# Tuning a minibinder against nodulation protein NodN

The target is the bacterial nodulation protein NodN.

Target sequence: MTTPSITKLLTWKKNKEWTSKWFQVDQELINSFAKVTHDNQYIHIDPNKAKDTEYGTTIAHGFLTMSLLSAMYYDAIPQIEGLKMGINIGFDRLRFLAPVKSTDKIRGVFKLSKITEKSPDVIKLTWSTKVEIEGNAKPALLAIWIERQYF

Starting binder sequence: NFPIGKLLDMDKKDLIKASKQLKADIQSGKTKYSKQEYEDLEFILFFLKIVHNEQDDPDDSEEERATSKELDKVLDDFIAVVRKLL

Predicted starting complex, target first:
């Protein structure tokens, strides 16, 4: 038996791709993440030394880009009616591909690729996830992102 | 060299064509990527296999299902080639 929420999700799975707005990555954001995570490698926080790298500037931590997935998701994906709680389960796969420079804009692109665990009130969702960098054909990351939703 | 990220923006038919051509170019030596680029390509191909290798849509035509089956085989063959280079 299919609930109204699962019927809506099936239509999303078929043809729907969701794209967030562009998010500006800047040095202040990177510095804040470096402080909170204690990852102060010069490639992230020292523009003078980073200038001499192949990137020509500082770059975001890969984990900063990954951490921004929540903001991109909530910007891109409409609220599901009847949802009581959503739990981030993790990733089946995640790969960082292109570096995100301290001057770059990034956005999330999400496609619902799988719906599993069809109990009446608990559904596992698998999202194909891409973080695009404005002006770069190679994404910052690709991920198979898993969440569980309780209705 | 063909930018490997462009594979991510292709529909199934274009992806089949591009994958066959890029695989042939790699095997012949016409295209040579760095080791990192081959690692990225392997992951991109695996990602595309997951994205496109969903349960059949009940609304798919017989032609659409045949295209999906062909893509799955083409991606498996291409992944195998790339993995030998890693």
């Amino acid at each position: 038996m299919t609930t109204p929420s699962i019927t809506k999700l099936l239509t999303w799975k078929k043809n729907k791709e969701w794209t967030s707005k562009w998010f500006q990555v800047d040095q202040e954001l990177i510095n804040s993440f470096a402080k909170v995570t204690h990852d102060n490698q010069y490639i992230h926080i020292d523009p003078n030394k980073a200038k001499d790298t192949e990137y020509g500037t500082t770059i975001a931590h890969g984990f900063l880009t990954m951490s921004l997935l929540s903001a991109m998701y909530y910007d891109a994906i409409p609220q599901i009616e009847g949802l009581k709680m959503g739990i981030n389960i993790g990733f089946d796969r995640l790969r960082f591909l292109a570096p995100v420079k301290s001057t770059d804009k990034i956005r999330g692109v999400f496609k619902l690729s799988k719906i599993t665990e069809k109990s009446p009130d608990v559904i596992k969702l698998t999202w194909s996830t891409k973080v695009e960098i404005e002006g770069n054909a190679k994404p910052a990351l690709l991920a198979i992102w898993i969440e569980r939703q309780y209705f | 060299n063909f930018p490997i990220g462009k594979l991510l923006d292709m529909d199934k038919k274009d992806l089949i064509k591009a994958s066959k051509q890029l695989k042939a170019d790699i095997q012949s030596g016409k295209t040579k990527y760095s080791k990192q680029e081959y690692e990225d390509l392997e992951f991109i191909l695996f990602f595309l296999k997951i994205v496109h290798n969903e349960q059949d849509d009940p609304d798919d035509s017989e032609e659409e299902r045949a295209t999906s089956k062909e893509l799955d085989k083409v991606l498996d063959d291409f992944i195998a080639v790339v993995r030998k280079l890693l």

All structures and outcomes here come from computation, and none has been measured in an experiment.

## Helices 3 and 1 against the target's strands

Due to p.Phe43Leu, the predicted interaction is severely undermined. In the starting binder, Phe43 on helix 3 rests against the target's Arg93, Leu94, Arg95 and Leu142. With leucine, the binder cannot be placed reliably. Losing the ring's broad surface may contribute, but this alone does not show that a ring is required. Phe43 stays.

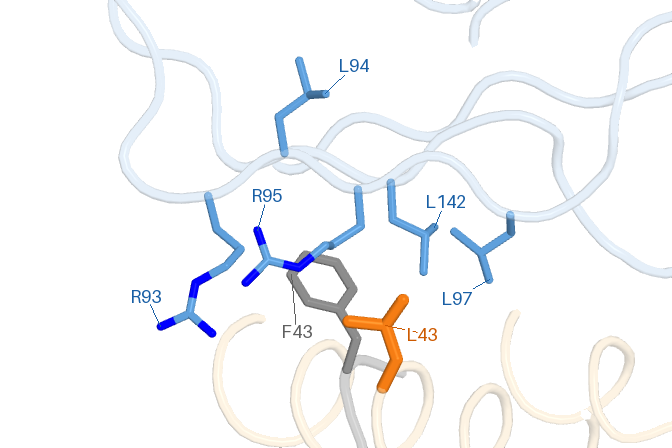
The site of p.Phe43Leu, with the old side chain in gray, the new one in orange, and target residues Arg93, Leu94, Arg95, Leu97 and Leu142 in blue. Only one of the repeated predictions is pictured each time, with dashes for its possible hydrogen bonds; a bond that most other predictions lack is treated as absent in the text.

Introduce p.Leu8Val and what you get is an improvement in predicted binding. Leu8, on the binder's helix 1, touches the target's Pro139 and Leu142, while valine keeps only Leu142. Meanwhile, contact with target Ser128 passes from binder Phe47 to Val51. A shorter side chain may let the helices settle more comfortably, and this becomes the best design so far.

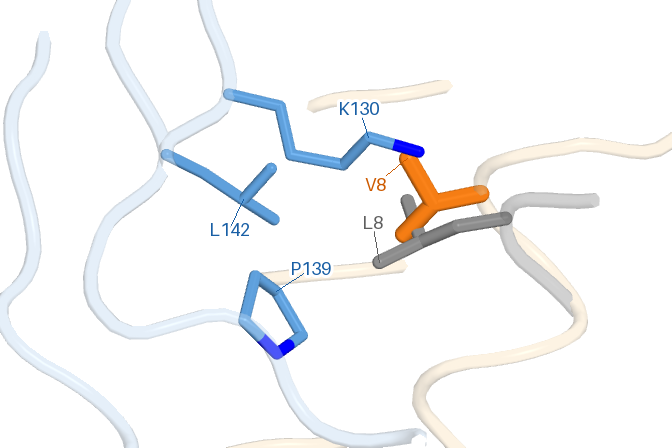
The mutation p.Leu8Val beside target Lys130, Pro139 and Leu142.

## Around the edges of the interface

After p.Asp57Lys, the computed affinity for the target is about the same. The binder's loop residue Asp57 forms a salt bridge with target Lys14, whereas lysine only grazes Lys13 and Lys14. The bridge seems to be worth little, as is common where water competes for charges. Asp57 is retained.

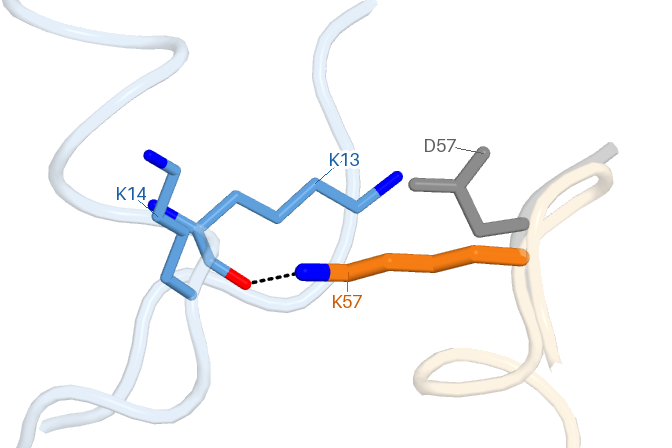
The mutation p.Asp57Lys with target Lys13 and Lys14.

With p.Pro3Val, the modelled interaction is essentially undisturbed. Valine, near the binder's N-terminus, leans on target Ala137, which proline hardly reaches, and binder Glu54 gains a backbone hydrogen bond to target Lys13. The extra contacts bring no clear benefit, so proline stays.

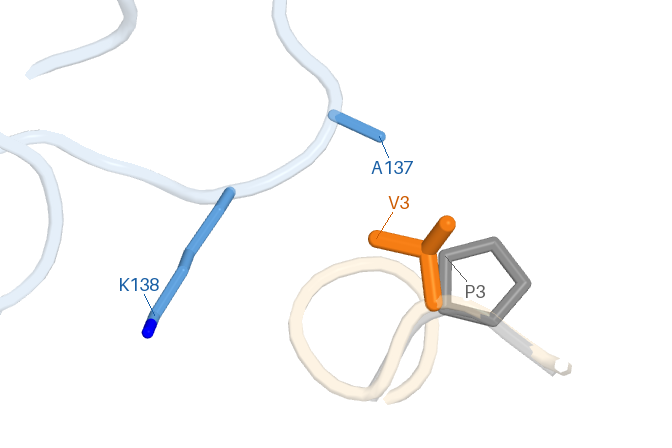
The mutation p.Pro3Val near target Ala137 and Lys138.

Introduce p.Glu39Ile and you get no real shift in predicted binding. At this helix 3 position, both glutamate and isoleucine merely brush target Arg95, which may be why trading a charge for a hydrocarbon matters so little. The mutation is dropped.

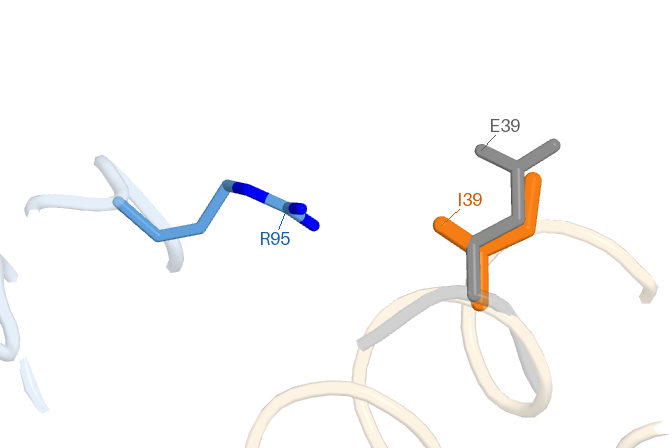
The mutation p.Glu39Ile next to target Arg95.

After p.Asp9Gln, the expected affinity is much the same. Binder Asp9 forms a salt bridge with target Lys130 but also sits near the negative Glu132. Neutral glutamine has only faint contact with target Lys130 and Ala137. Removing an attraction and a repulsion together may even out, and Asp9 remains.

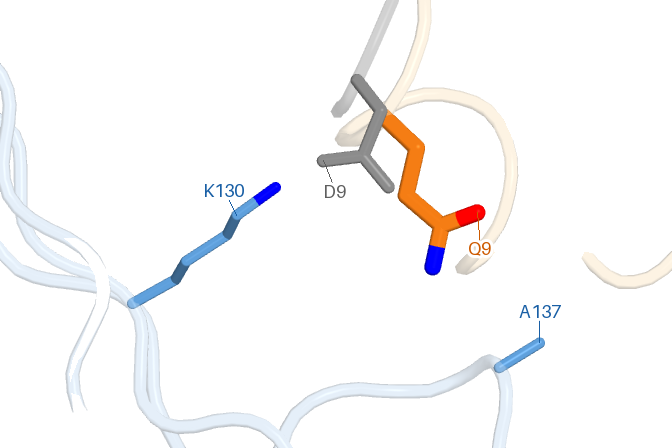
The mutation p.Asp9Gln with target Lys130 and Ala137.

## The surface around the target's Leu142

Due to p.Phe47Met, the computed interaction is badly weakened. Phe47, on the binder's helix 3, covers a hydrophobic stretch of target strand made of Leu142, Ala143 and Ile144. The methionine variant yields no trustworthy complex, perhaps because a slender, flexible chain cannot fill in for a rigid ring. Phe47 is kept.

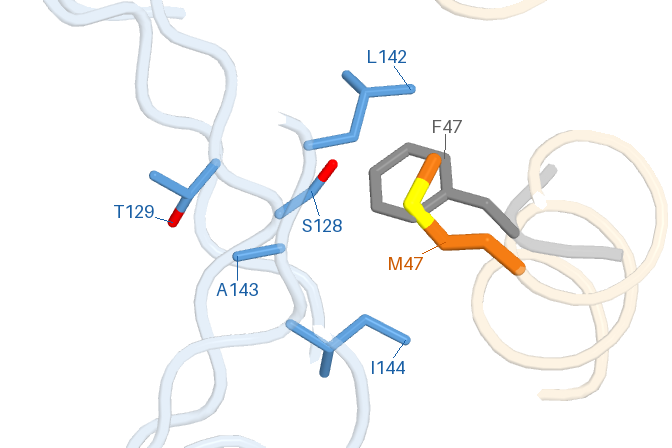
The mutation p.Phe47Met among target Ser128, Thr129, Leu142, Ala143 and Ile144.

Introduce p.Asp40Tyr and the result is a steep decline in predicted binding. Binder Asp40 pairs its charge with the target's Arg95 and Lys138 and lies against Leu97. With tyrosine, the binder's placement becomes uncertain. The lost charge, the added bulk or both could be responsible, and aspartate stays.

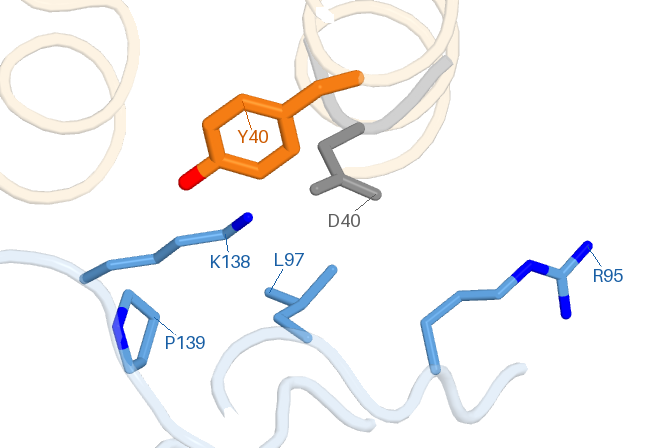
The mutation p.Asp40Tyr with target Arg95, Leu97, Lys138 and Pro139.

After p.Val8Tyr, the modelled affinity is far lower. Binder Val8 sits against target Leu142, while tyrosine gives no dependable bound arrangement. Together with valine's advantage over leucine, this suggests that space here is limited. The best design so far keeps Val8.

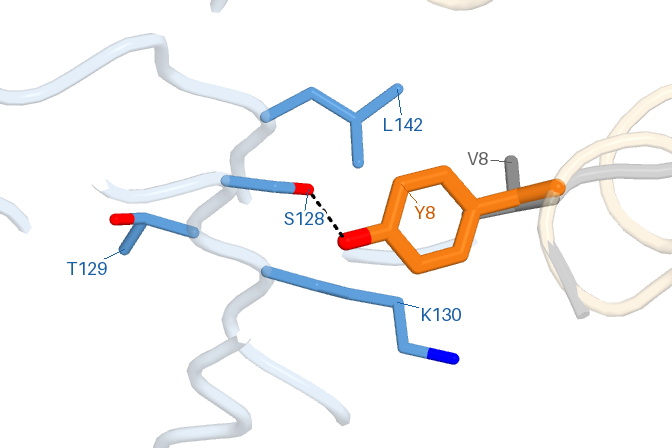
The mutation p.Val8Tyr beside target Ser128, Thr129, Lys130 and Leu142.

## The ends of helix 3 and the following loop

Due to p.Val51Lys, the predicted interaction is reinforced. Valine, at the far end of the binder's helix 3, touches only target Ser128. Lysine keeps that contact, forms a salt bridge with target Glu17, and lies along Lys111, making a backbone hydrogen bond with it. Its reach and charged tip probably both help. Elsewhere, binder Phe47 picks up target Ser128 and Thr129, and binder Asp60 pairs with target Lys14. Lys51 is carried forward.

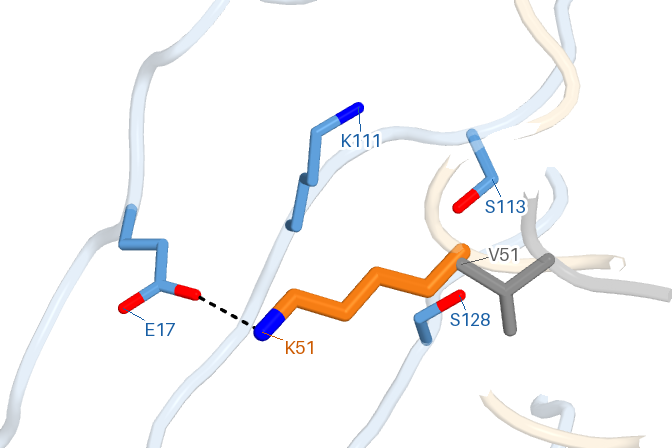
The mutation p.Val51Lys with target Glu17, Lys111, Ser113 and Ser128.

Introduce p.Asp59Gln and computed binding hardly shifts. Asp59, in the binder's loop, only skims target Lys14, whereas glutamine rests against it and makes a backbone hydrogen bond. The contacts do not explain why this closer fit earns nothing. Asp59 stays.

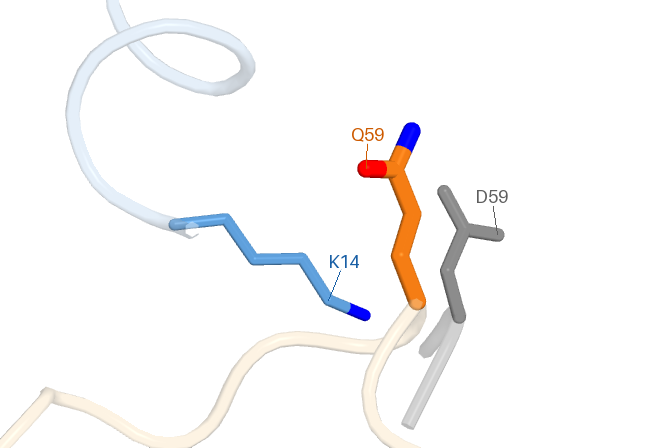
The mutation p.Asp59Gln beside target Lys14.

After p.Glu39Asp, the predicted affinity is about level. In the best design so far, Glu39 now forms a salt bridge with target Arg95, and the shorter aspartate does too. As with isoleucine, the position seems tolerant, and glutamate is left in place.

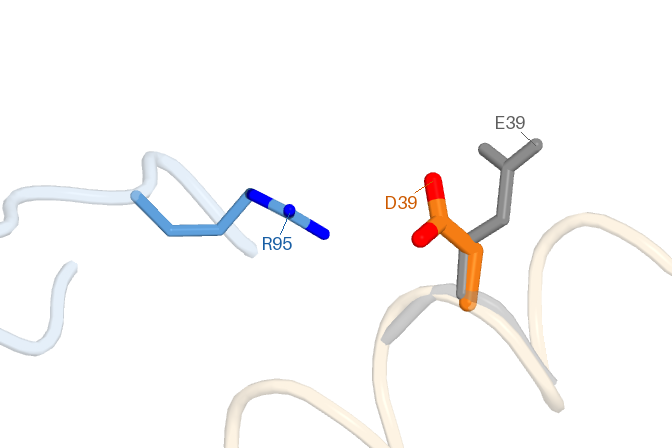
The mutation p.Glu39Asp next to target Arg95.

Due to p.Asp60Phe, the modelled interaction is strengthened. This binder loop residue gives up its salt bridge with target Lys14 and lays a ring against that residue instead. Lysine has a long hydrocarbon stem, which plausibly suits an aromatic partner. The binder's Asp57 and Asp59 also gain salt bridges with target Lys13, so the benefit may be spread across the loop. Phe60 joins the best design so far.

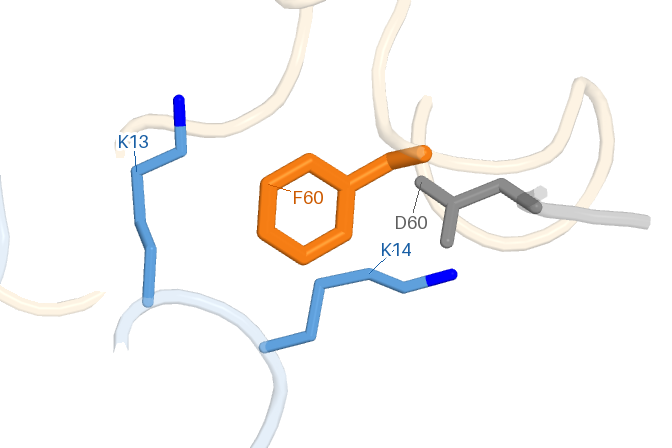
The mutation p.Asp60Phe with target Lys13 and Lys14.

Introduce p.Asp59Gln again, now beside Phe60, and you get no appreciable shift in expected binding. Glutamine loses aspartate's salt bridge with target Lys13 and keeps the backbone hydrogen bond to Lys14. It also touches target Leu10 and hydrogen bonds to its backbone, while binder Glu39 gains a bridge to target Arg95. Gains and losses appear to balance, and the mutation is not kept.

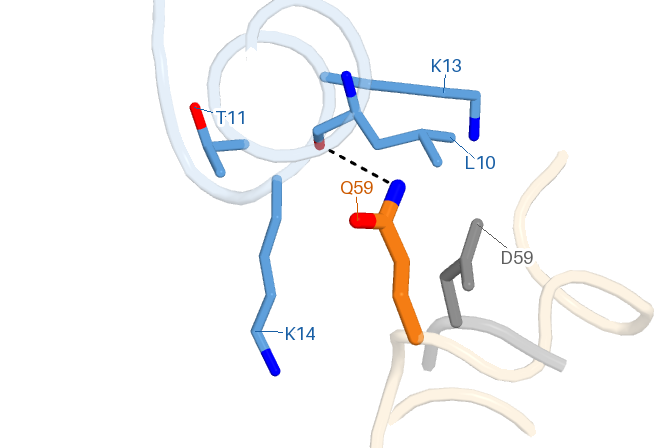
The mutation p.Asp59Gln among target Leu10, Thr11, Lys13 and Lys14.

After p.Phe60Gln, the computed affinity is lower. The ring's contact with target Lys14 disappears, and glutamine finds no lasting partner on the target. The bridges from binder Asp57 and Asp59 to target Lys13 go too, so this step supports the idea that the ring positions the loop. Phe60 remains.

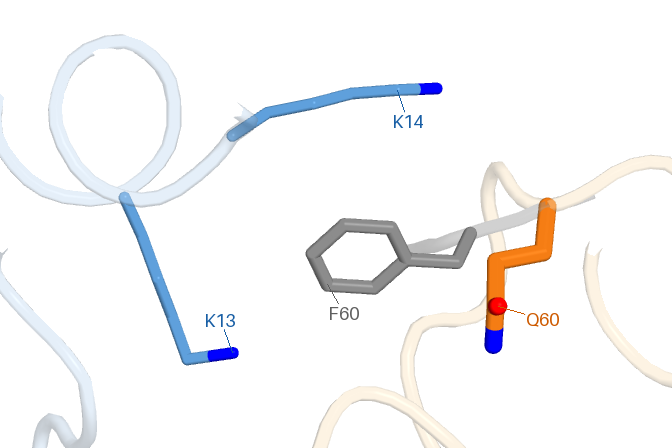
The mutation p.Phe60Gln with target Lys13 and Lys14.

## Facing the target's Arg93 and Arg95

With p.Phe43Asp, the predicted interaction is largely undisturbed. In place of the ring's packing against target Arg93, Leu94, Arg95 and Leu142, aspartate forms salt bridges with the arginines and still leans on Arg95. Binder Asp40 loses its bridge to target Arg95 but settles against Lys138, and binder Val8 parts from target Leu142. Charge pairing apparently makes up for lost packing, an option leucine lacks. With no net gain, Phe43 stays.

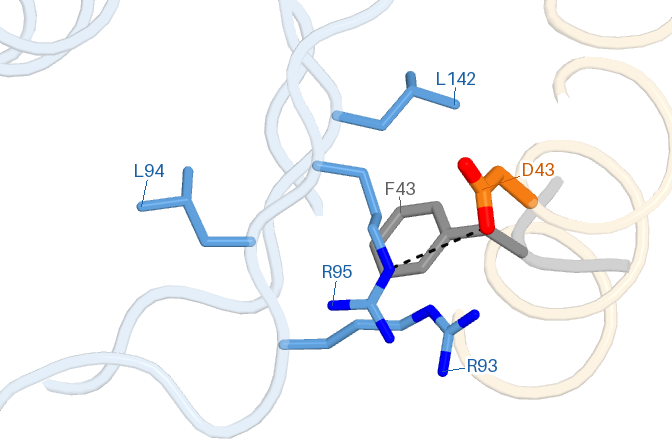
The mutation p.Phe43Asp beside target Arg93, Leu94, Arg95 and Leu142.

Introduce p.Phe46Gly and what you get is better modelled binding. Phe46, on the binder's helix 3, presses against target Arg93, which glycine scarcely reaches. Binder Ile50 now meets Arg93 instead, while Asp40 loses its bridge to target Arg95. Glycine usually destabilizes helices, and the contacts do not fully explain the gain, though removing the ring may relieve crowding. Gly46 is kept.

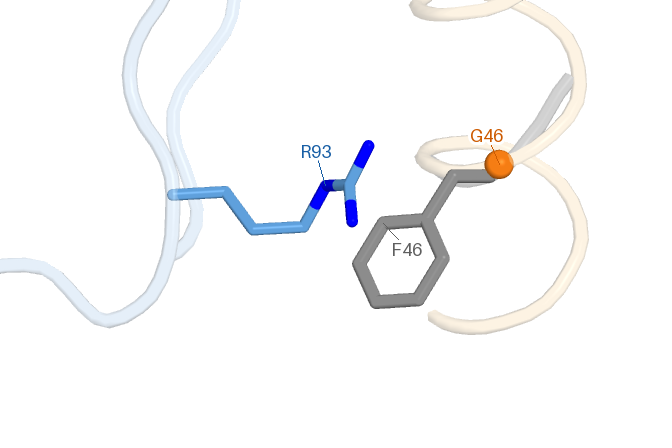
The mutation p.Phe46Gly next to target Arg93.

## The interface as a whole

The best design overall carries p.Leu8Val/p.Phe46Gly/p.Val51Lys/p.Asp60Phe. Its predicted binding is far better than that of the starting design, and its interface is modelled with confidence.

Final binder sequence: NFPIGKLVDMDKKDLIKASKQLKADIQSGKTKYSKQEYEDLEFILGFLKIKHNEQDDPDFSEEERATSKELDKVLDDFIAVVRKLL

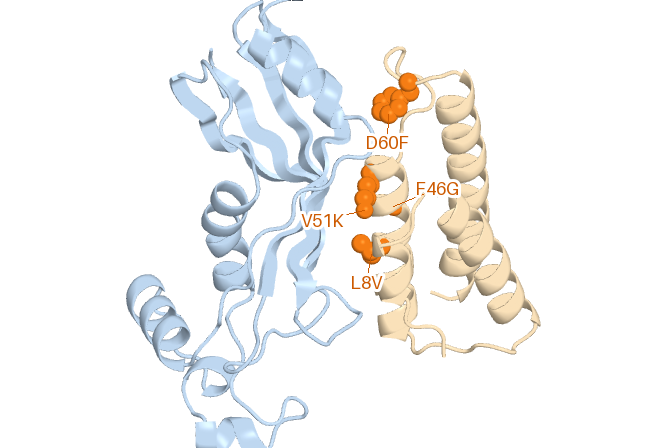
The final complex, with the target in pale blue, the binder in pale orange, and side chains that differ from the start as orange spheres.

The predictions favor a binder whose helix 3 carries the interface along NodN's strands. Phe47 covers target Leu142, Ala143 and Ile144, with binder Ile50 alongside, and the small, acidic Asp40 meets target Lys138. Binder position 43 accepts a phenyl ring or an aspartate against target Arg93 and Arg95. Position 51 does better with a long, positive side chain that reaches target Glu17.

They also favor small residues at binder positions 8 and 46, and a ring at position 60 against target Lys13 and Lys14. Binder positions 3, 9, 39, 57 and 59 tolerate the mutations tried, so a contact gained or lost there is a poor guide on its own. The choices to avoid in the binder are tyrosine at 8 or 40, leucine at 43, methionine at 47 and, less severely, glutamine at 60.